The target is a DUF2147 domain-containing protein from Sneathiella.

Target sequence: MRMMAIAAFTLLMMTGTALADKWTGLYQNVDHLDGAIGTLSVVKLEDGSYRIVVTTDALNHCPGGGPGIVTATGREEGDRLIRENVKYKCGDGPFQEGKGGAYMLDTNGVLSTETIFGHTVYFHRVHP

Starting minibinder sequence: QVRSMREILKAGNGSLAQLRDYRKEVRRAEENTRRRGRLNPESEEFFRELLEAIEKAIEKAAQ

Backbone model:
């Protein structure tokens, strides 16, 4: 009885996270062009939009290419997640206006976007 | 909607101000990557080709 209850509880938790929203998740990236390491968080909000946060050890918009944070609102449009109200900050500095973009998600759960330089960066899902 | 700089260069319709800003951003990205010791042969070629295309576009736009 206790072992079956533990297994059922574990299965429910795994199943619940796997069946939530297709965009919601935690993703990781190593940019093949410049070696920047990033974490991307996507969370669906009550109004159906998304909160998007990227942290990276090297944000090229920043002087010296130091650590930075990018925030945005996501809006689902067809097979894309559109980034709106994009802001970024360098280190402990103020948030500044950033540029939009879009994410796509493949059947393996790999999230991608094209940079302004024209290369594609890939964020691999780590949770769920 | 954001278009990549390669798309702008291919279309041939970037303003001089846009192209100079793009060059500045690409140079910054390359310099940051080199400073961090993460520039590899593939990224060196990518930056070189992109900067060459931008320089040609700037020369054309400055005429």
């Amino acid at each position: 009885m206790r072992m079956m209850a533990i297994a059922a509880f574990t299965l429910l938790m795994m199943t619940g996270t796997a069946l939530a929203d297709k965009w919601t998740g935690l993703y990781q990236n190593v940019d093949h062009l410049d070696g920047a390491i990033g974490t991307l968080s996507v969370v669906k909000l009550e109004d159906g939009s998304y909160r998007i946060v990227v942290t990276t050890d090297a944000l090229n918009h920043c002087p010296g290419g130091g650590p930075g944070i990018v925030t945005a609102t996501g809006r689902e449009e067809g097979d894309r997640l559109i980034r709106e109200n994009v802001k970024y900050k360098c280190g402990d500095g103020p948030f500044q206006e950033g540029k939009g973009g879009a994410y796509m998600l493949d059947t393996n759960g790999v999230l991608s976007t094209e940079t302004i330089f024209g290369h594609t960066v890939y964020f691999h899902r780590v949770h769920p | 909607q954001v278009r990549s700089m390669r798309e702008i260069l291919k279309a041939g319709n970037g303003s001089l101000a846009q192209l100079r800003d793009y060059r500045k951003e690409v140079r910054r990205a390359e310099e940051n990557t080199r400073r961090r010791g993460r520039l590899n042969p593939e990224s060196e070629e990518f930056f070189r080709e992109l900067l060459e295309a931008i320089e040609k576009a700037i020369e054309k736009a400055a005429q």

All structures and binding outcomes here are computed rather than measured, so they may be mistaken.

## Step 1: M5→L

Engineered into the starting design, our first baseline, M5→L is predicted to leave binding about the same. In helix 1, binder M5 rests against target I116 and forms a backbone-to-backbone hydrogen bond with it. Leucine loses the packing but keeps that bond, while binder S4 gains a hydrogen bond to target E114, which may compensate. Methionine stays.

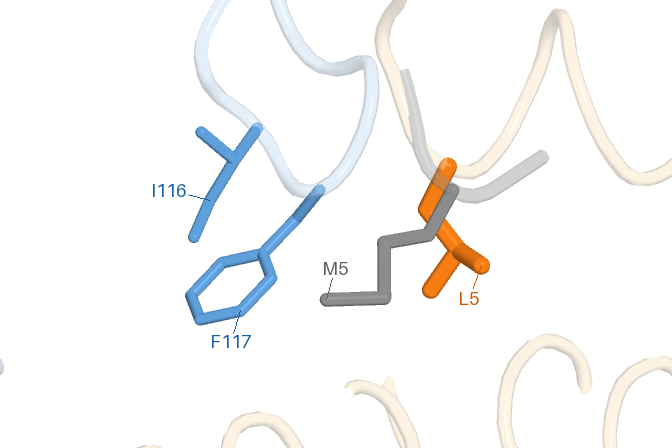
M5→L beside target I116 and F117, with the old side chain gray, the new one orange and target residues blue. Dashes in these pictures mark polar contacts in a single prediction; the discussion ignores those that don't recur across predictions.

## Step 2: S4→E

The modelled interaction between the target and the S4→E variant is essentially unaffected. This serine, in the binder's opening loop, only grazes the target around E114 and I116, and glutamate finds no lasting contact. At this stage the position seems to have little to lose. The baseline is unchanged.

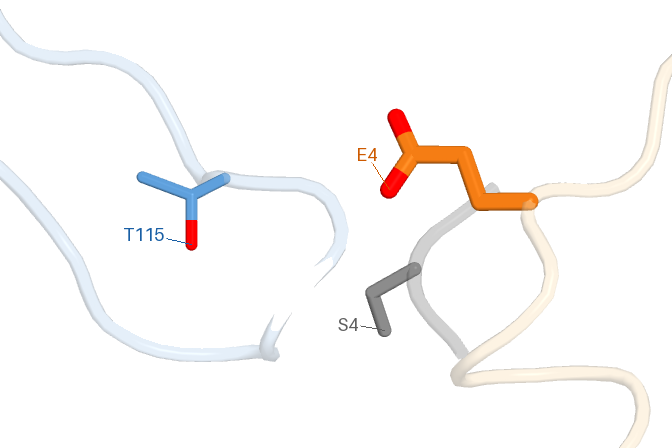
S4→E near target T115, with the old binder laid onto the new pose.

## Step 3: R6→L, I8→V, R38→K, E52→A

Benchmarked against the baseline, the variant with R6→L, I8→V, R38→K and E52→A ranks far higher for predicted binding. In helix 1, binder R6 only brushes target F117, whereas leucine settles against target G118. Glycine leaves its backbone exposed, which may suit a nonpolar neighbour.

Binder K38 keeps arginine's packing with target D34 but loses the hydrogen bond to the backbone of target G35. Binder positions 8 and 52 have no stable partner on the target before or after. No single swap can take the credit, and all four enter the baseline.

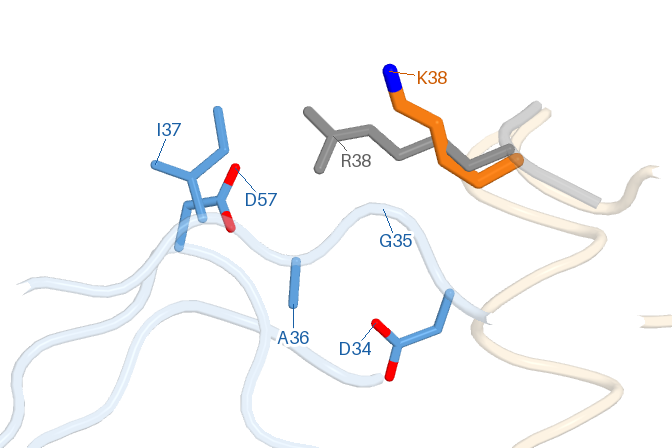
R38→K near target D34, G35 and D57.

## Step 4: R3→L, A29→V, R36→Y

Built into the baseline, R3→L, A29→V and R36→Y are predicted to loosen binding greatly. The variant has no reliable pose, so only the old contacts offer clues. Binder R3 hardly engages the target, but in helix 2, A29 sits against target N60 and F117. Binder R36 hydrogen-bonds to the backbone of target D34 and G35 and lies against A58.

Tyrosine cannot reproduce arginine's spread of hydrogen-bond donors, and valine may crowd the alanine site. The swaps are dropped.

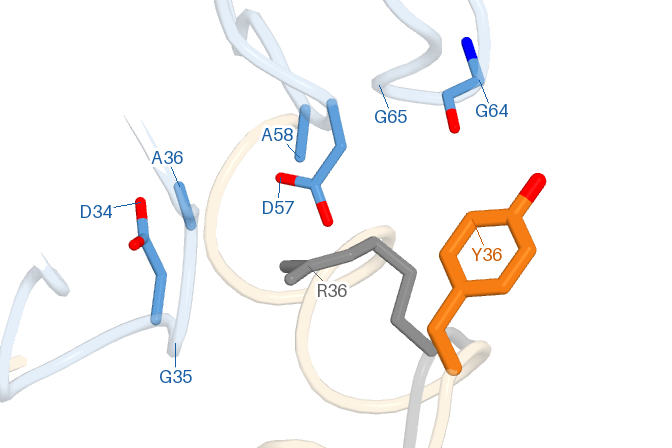
R36→Y near target D34, G35 and A58, with the variant laid onto the earlier pose.

## Step 5: Q1→E, E30→R, Q63→A

With Q1→E, E30→R and Q63→A, the computed interaction benefits. At the binder's N-terminus, glutamine only skims the target, while negatively charged glutamate forms a salt bridge with target R80. Binder positions 30, in helix 2, and 63, at the C-terminus, make no lasting contact in either form. The bridge is a plausible contributor, though it is not tested alone. All three swaps are carried forward.

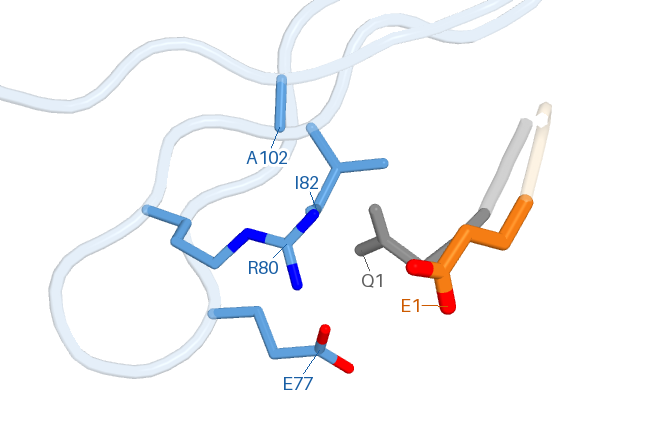
Q1→E near target E77, R80 and I82.

## Step 6: S4→F, M5→S, Q18→E, K38→R

Against the new baseline, the variant with S4→F, M5→S, Q18→E and K38→R ranks far lower for predicted binding. By now binder S4 hydrogen-bonds to target E114 and packs against E114 and I116, while binder M5 covers target I116 and F117. Their replacements make only glancing contact, and both the backbone bond to target I116 and binder E1's salt bridge disappear.

Binder position 18 stays off the interface, and R38 regains its bond to target G35. The losses near the binder's N-terminus probably outweigh the gains elsewhere. Nothing is kept.

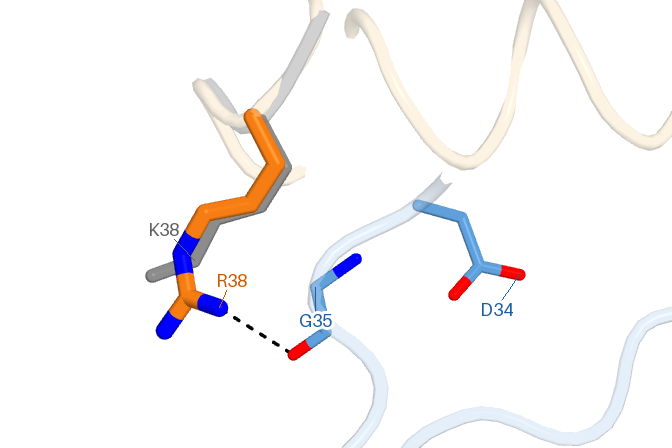
K38→R beside target D34 and G35.

## Step 7: V26→S

Introduced alone, V26→S is predicted to weaken binding. From helix 2, valine presses against target F117, which the smaller, polar serine scarcely reaches. This isolated swap suggests that the aromatic ring needs nonpolar cover here, and valine stays.

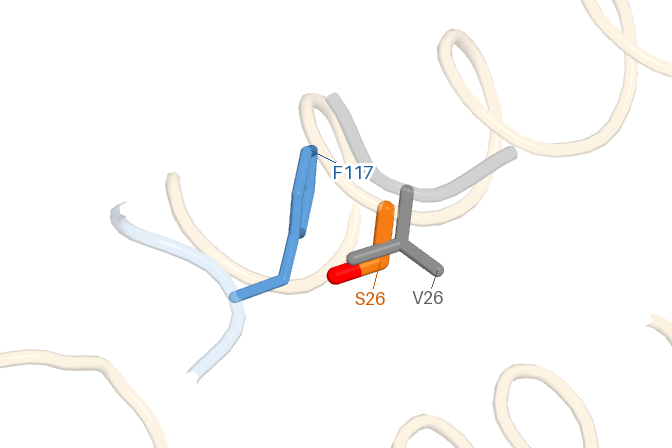
V26→S beside target F117.

## Step 8: E1→F, R28→H, R36→F

With E1→F, R28→H and R36→F, the modelled interaction suffers badly, and no dependable pose emerges. Phenylalanine can supply neither binder E1's salt bridge to target R80 nor binder R36's hydrogen bonds to the target backbone. Binder R28, in helix 2, has only faint contacts to lose. The parallel with step 4 casts suspicion on replacing R36, without isolating it. The baseline stands.

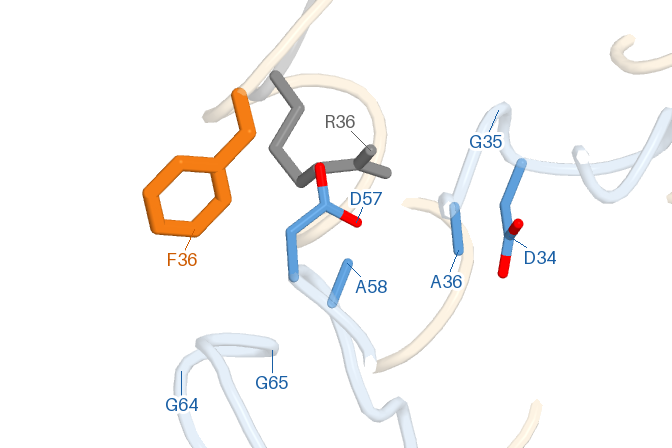
R36→F near target D34, G35 and A58, with the variant laid onto the earlier pose.

## Step 9: S4→H, V26→W, A29→Y

Compared with the baseline, the variant with S4→H, V26→W and A29→Y ranks much lower for computed binding. Both aromatics find partners: binder W26 touches target L33, F117 and H119 and bonds to the F117 backbone, while binder Y29 hydrogen-bonds to target D31.

However, the binder shifts. H4 loses serine's contacts, M5 loses its backbone bond to target I116, and E1 loses its salt bridge. Large rings on helix 2 may gain local contact by displacing the rest of the interface. None is adopted.

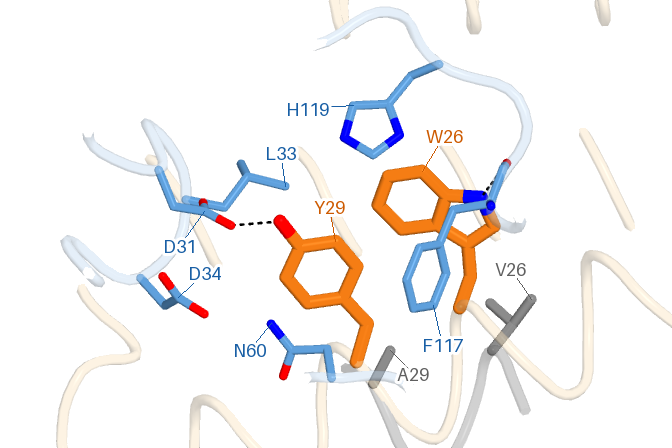
A29→Y and V26→W among target D31, L33, N60, F117 and H119.

## Step 10: E25→I, R28→N, F46→Y

Added to the baseline, E25→I, R28→N and F46→Y are expected to loosen binding. Helix 2 gains contacts: I25 lies against target N60, H61 and F117, and N28 hydrogen-bonds to the backbone of target N60, C62 and G65.

In helix 3, though, binder F46 spans target L33, F117 and H119, and tyrosine retains only H119. Binder S4 and L6 also lose packing. The added hydroxyl may fit poorly in this largely nonpolar patch. The swaps are set aside.

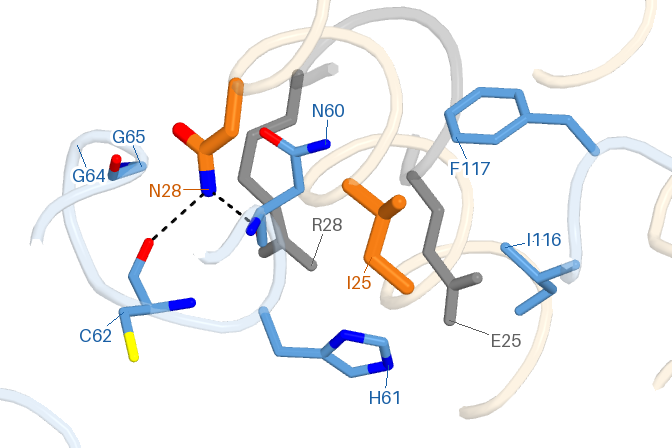
R28→N and E25→I near target N60, H61, C62, G65 and F117.

## Step 11: L50→P

The predicted interaction between the target and the L50→P variant suffers severely. Binder L50 reaches from helix 3 to target F117, whereas the proline variant cannot be placed with confidence. Proline lacks the backbone NH that a helix relies on, so it may distort helix 3 as well as remove a nonpolar contact. Leucine stays.

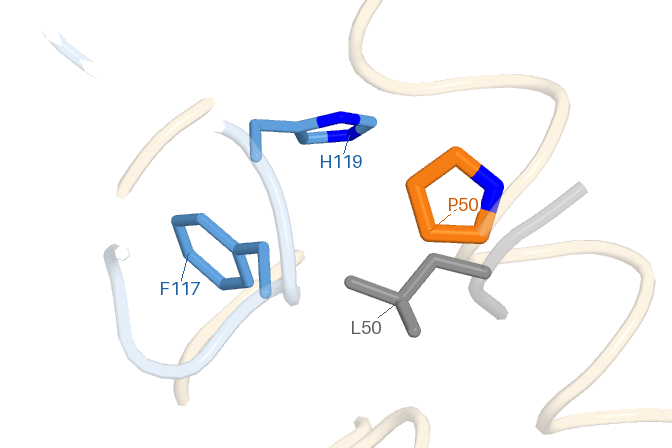
L50→P near target F117 and H119.

## Step 12: N13→D

Benchmarked against the baseline, the N13→D variant ranks higher for predicted binding. Neither residue at this binder loop position holds a contact with the target, and elsewhere binder V2 loses its packing with target G100. The contacts do not explain the gain. D13 joins the baseline.

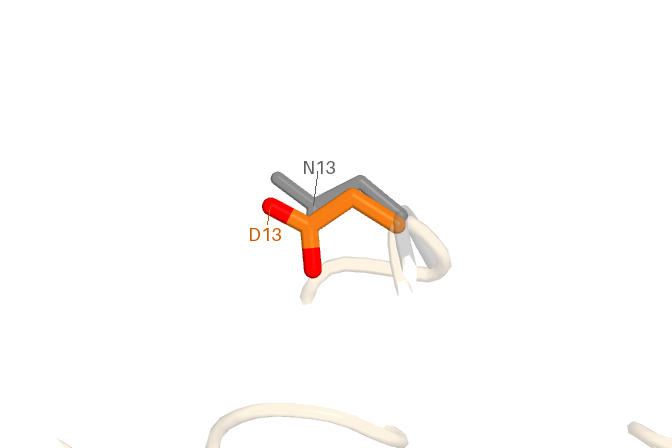
N13→D, with no target residue close enough to be drawn.

## Step 13: S4→T, M5→I, L6→M, N40→L

Together, S4→T, M5→I, L6→M and N40→L weaken modelled binding. Binder T4 keeps target E114 but trades I116 for G118. Binder I5 keeps its bond and packing with target I116 but misses F117, and binder M6 gives up leucine's contact with target G118. Binder loop position 40 loses only a faint touch on target H32. Thinner cover of the target's I116 to G118 stretch may be the cost, and the swaps are dropped.

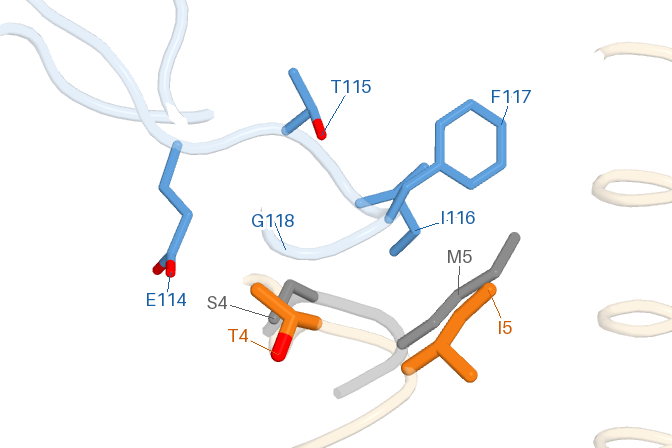
S4→T and M5→I along target E114 to G118.

## Step 14: R3→A, M5→Q, R36→Q, F46→L

With R3→A, M5→Q, R36→Q and F46→L, the computed interaction suffers greatly, leaving no trustworthy pose. Binder R3 is peripheral, but the other swaps alter well-connected residues. Glutamine is more polar than M5 beside target I116 and F117, and shorter than R36 beside target D34 and G35. Leucine removes the ring spanning target L33, F117 and H119. Any of these could matter, and none is kept.

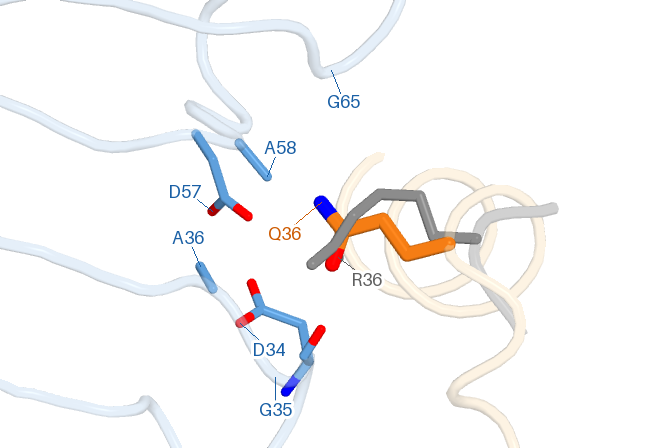
R36→Q near target D34, G35 and A58, with the variant laid onto the earlier pose.

## Step 15: V26→S

Set against the baseline that now carries D13, the V26→S variant again ranks lower for predicted binding. Serine barely reaches target F117, where valine packs, and this time binder M5 also loses its packing with target I116. The repeat supports a need for nonpolar contact at binder position 26, which remains valine.

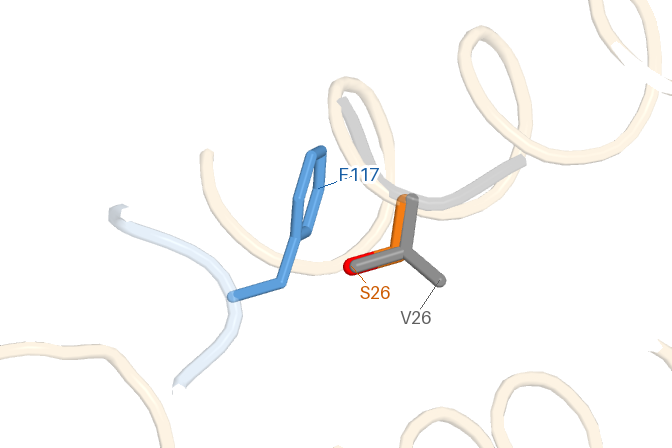
V26→S next to target F117.

## Step 16: S4→Q, M5→L, F46→L

Engineered into the baseline, S4→Q, M5→L and F46→L are predicted to loosen binding sharply, with no reliable placement on the target. Binder S4 normally touches target E114 and I116, while binder M5 and F46 both meet target F117. Since M5→L alone is tolerated in step 1, suspicion falls on the other swaps or the combination, although the baseline has since changed. All three are discarded.

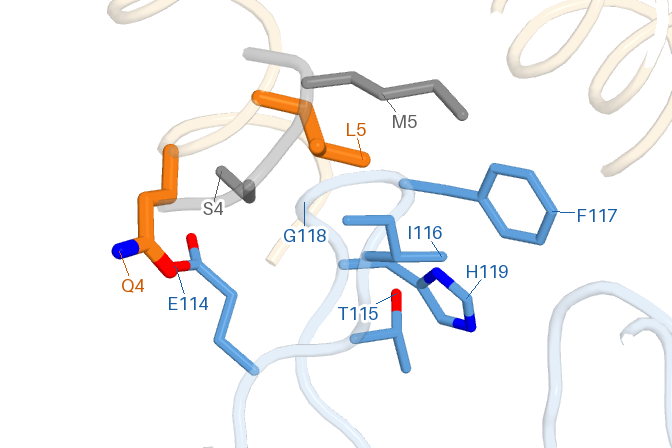
S4→Q and M5→L along target E114 to H119, with the variant laid onto the earlier pose.

## Step 17: E1→Q, S4→F, M5→S

With E1→Q, S4→F and M5→S, the modelled interaction suffers heavily. In this baseline, binder E1 merely grazes target G101, so there is no salt bridge to lose. Binder F4 moves onto target K99 to G101, and binder S5 hydrogen-bonds to K99. These contacts replace those with target E114, I116 and F117, including the backbone bond. As in step 6, leaving that stretch appears costly. The baseline holds.

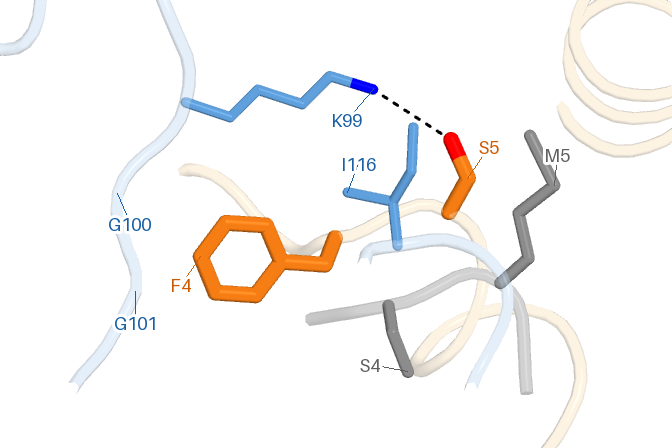
S4→F and M5→S near target K99 to G101 and I116, with the old binder laid onto the new pose.

## Step 18: E7→D, V26→L, R28→Q, F46→L

Relative to the baseline, the variant with E7→D, V26→L, R28→Q and F46→L ranks far lower for predicted binding. Binder D7 still puts a negative charge near target E114, binder L26 still meets target F117, and position 28 loses only marginal contacts.

Binder L46, however, keeps target L33 while losing F117 and H119. Binder M5 and K38 also lose packing, and a new salt bridge from R36 to target D57 does not rescue the variant. Every variant with F46→L fares much worse, suggesting that the ring's reach matters, though the swap is never isolated. Nothing is carried forward.

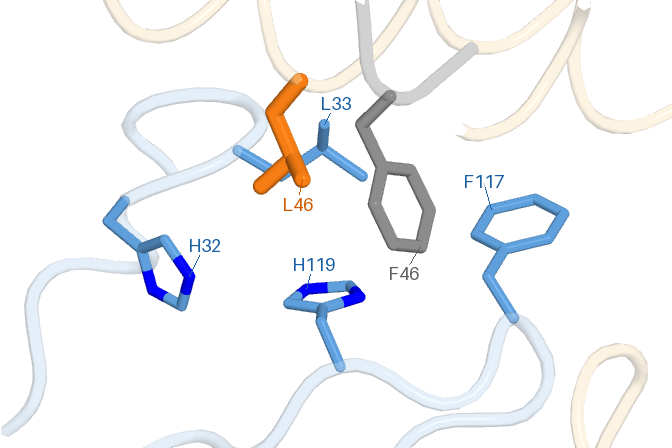
F46→L among target H32, L33, F117 and H119.

## Step 19: S4→A, E25→D, R28→K, R36→G

Built into the baseline, S4→A, E25→D, R28→K and R36→G greatly weaken computed binding, and the pose becomes uncertain. Binder E25 and R28 touch the target only lightly, and alanine trims the serine that meets target E114 and I116. Glycine removes the whole side chain that bonds to target D34 and G35, and may also destabilize helix 2. The swaps are dropped.

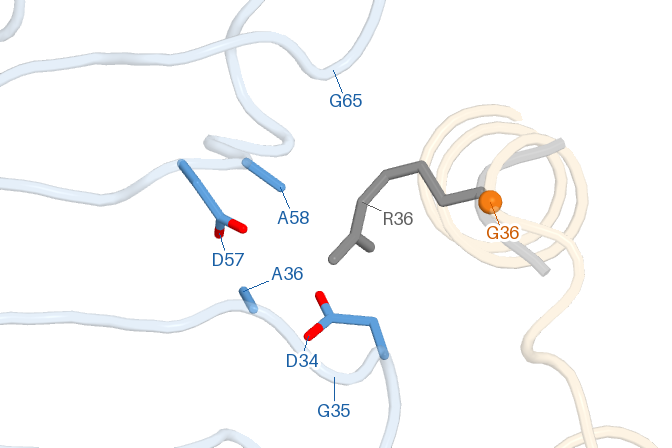
R36→G near target D34, G35 and A58, with the variant laid onto the earlier pose.

## The final design

The best design comes from step 12 and ranks far above the start for predicted binding, with a confidently modelled interface. It carries Q1→E, R6→L, I8→V, N13→D, E30→R, R38→K, E52→A and Q63→A.

Final sequence: EVRSMLEVLKAGDGSLAQLRDYRKEVRRARENTRRRGKLNPESEEFFRELLAAIEKAIEKAAA

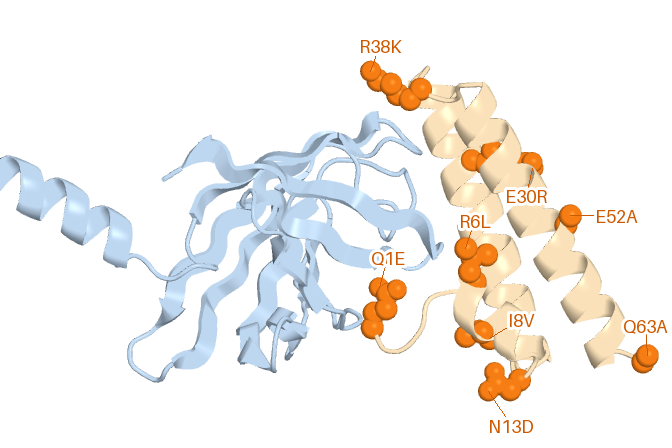
The final complex, with the target pale blue, the binder pale orange and side chains that differ from the start as orange spheres.

## What this target wants

The predictions favor nonpolar cover around target F117, supplied by binder M5, V26, A29, F46 and L50. Phenylalanine at binder position 46 also reaches target H119 and joins binder S43 and F47 against target L33. Near the binder's N-terminus, they favor a small S4, a nonpolar residue 5 with its backbone bonded to target I116, and L6 against target G118.

At the target's D34 and G35 backbone, they favor arginine's hydrogen-bond donors at binder position 36, with K38 packing alongside. Every variant lacking R36 loses its reliable pose, although each also carries other swaps.

In the binder, the predictions argue against serine at 26 and proline at 50. Less directly, they argue against bulky aromatics at 26 and 29, the pairing of F4 with S5, and replacing R36 or F46.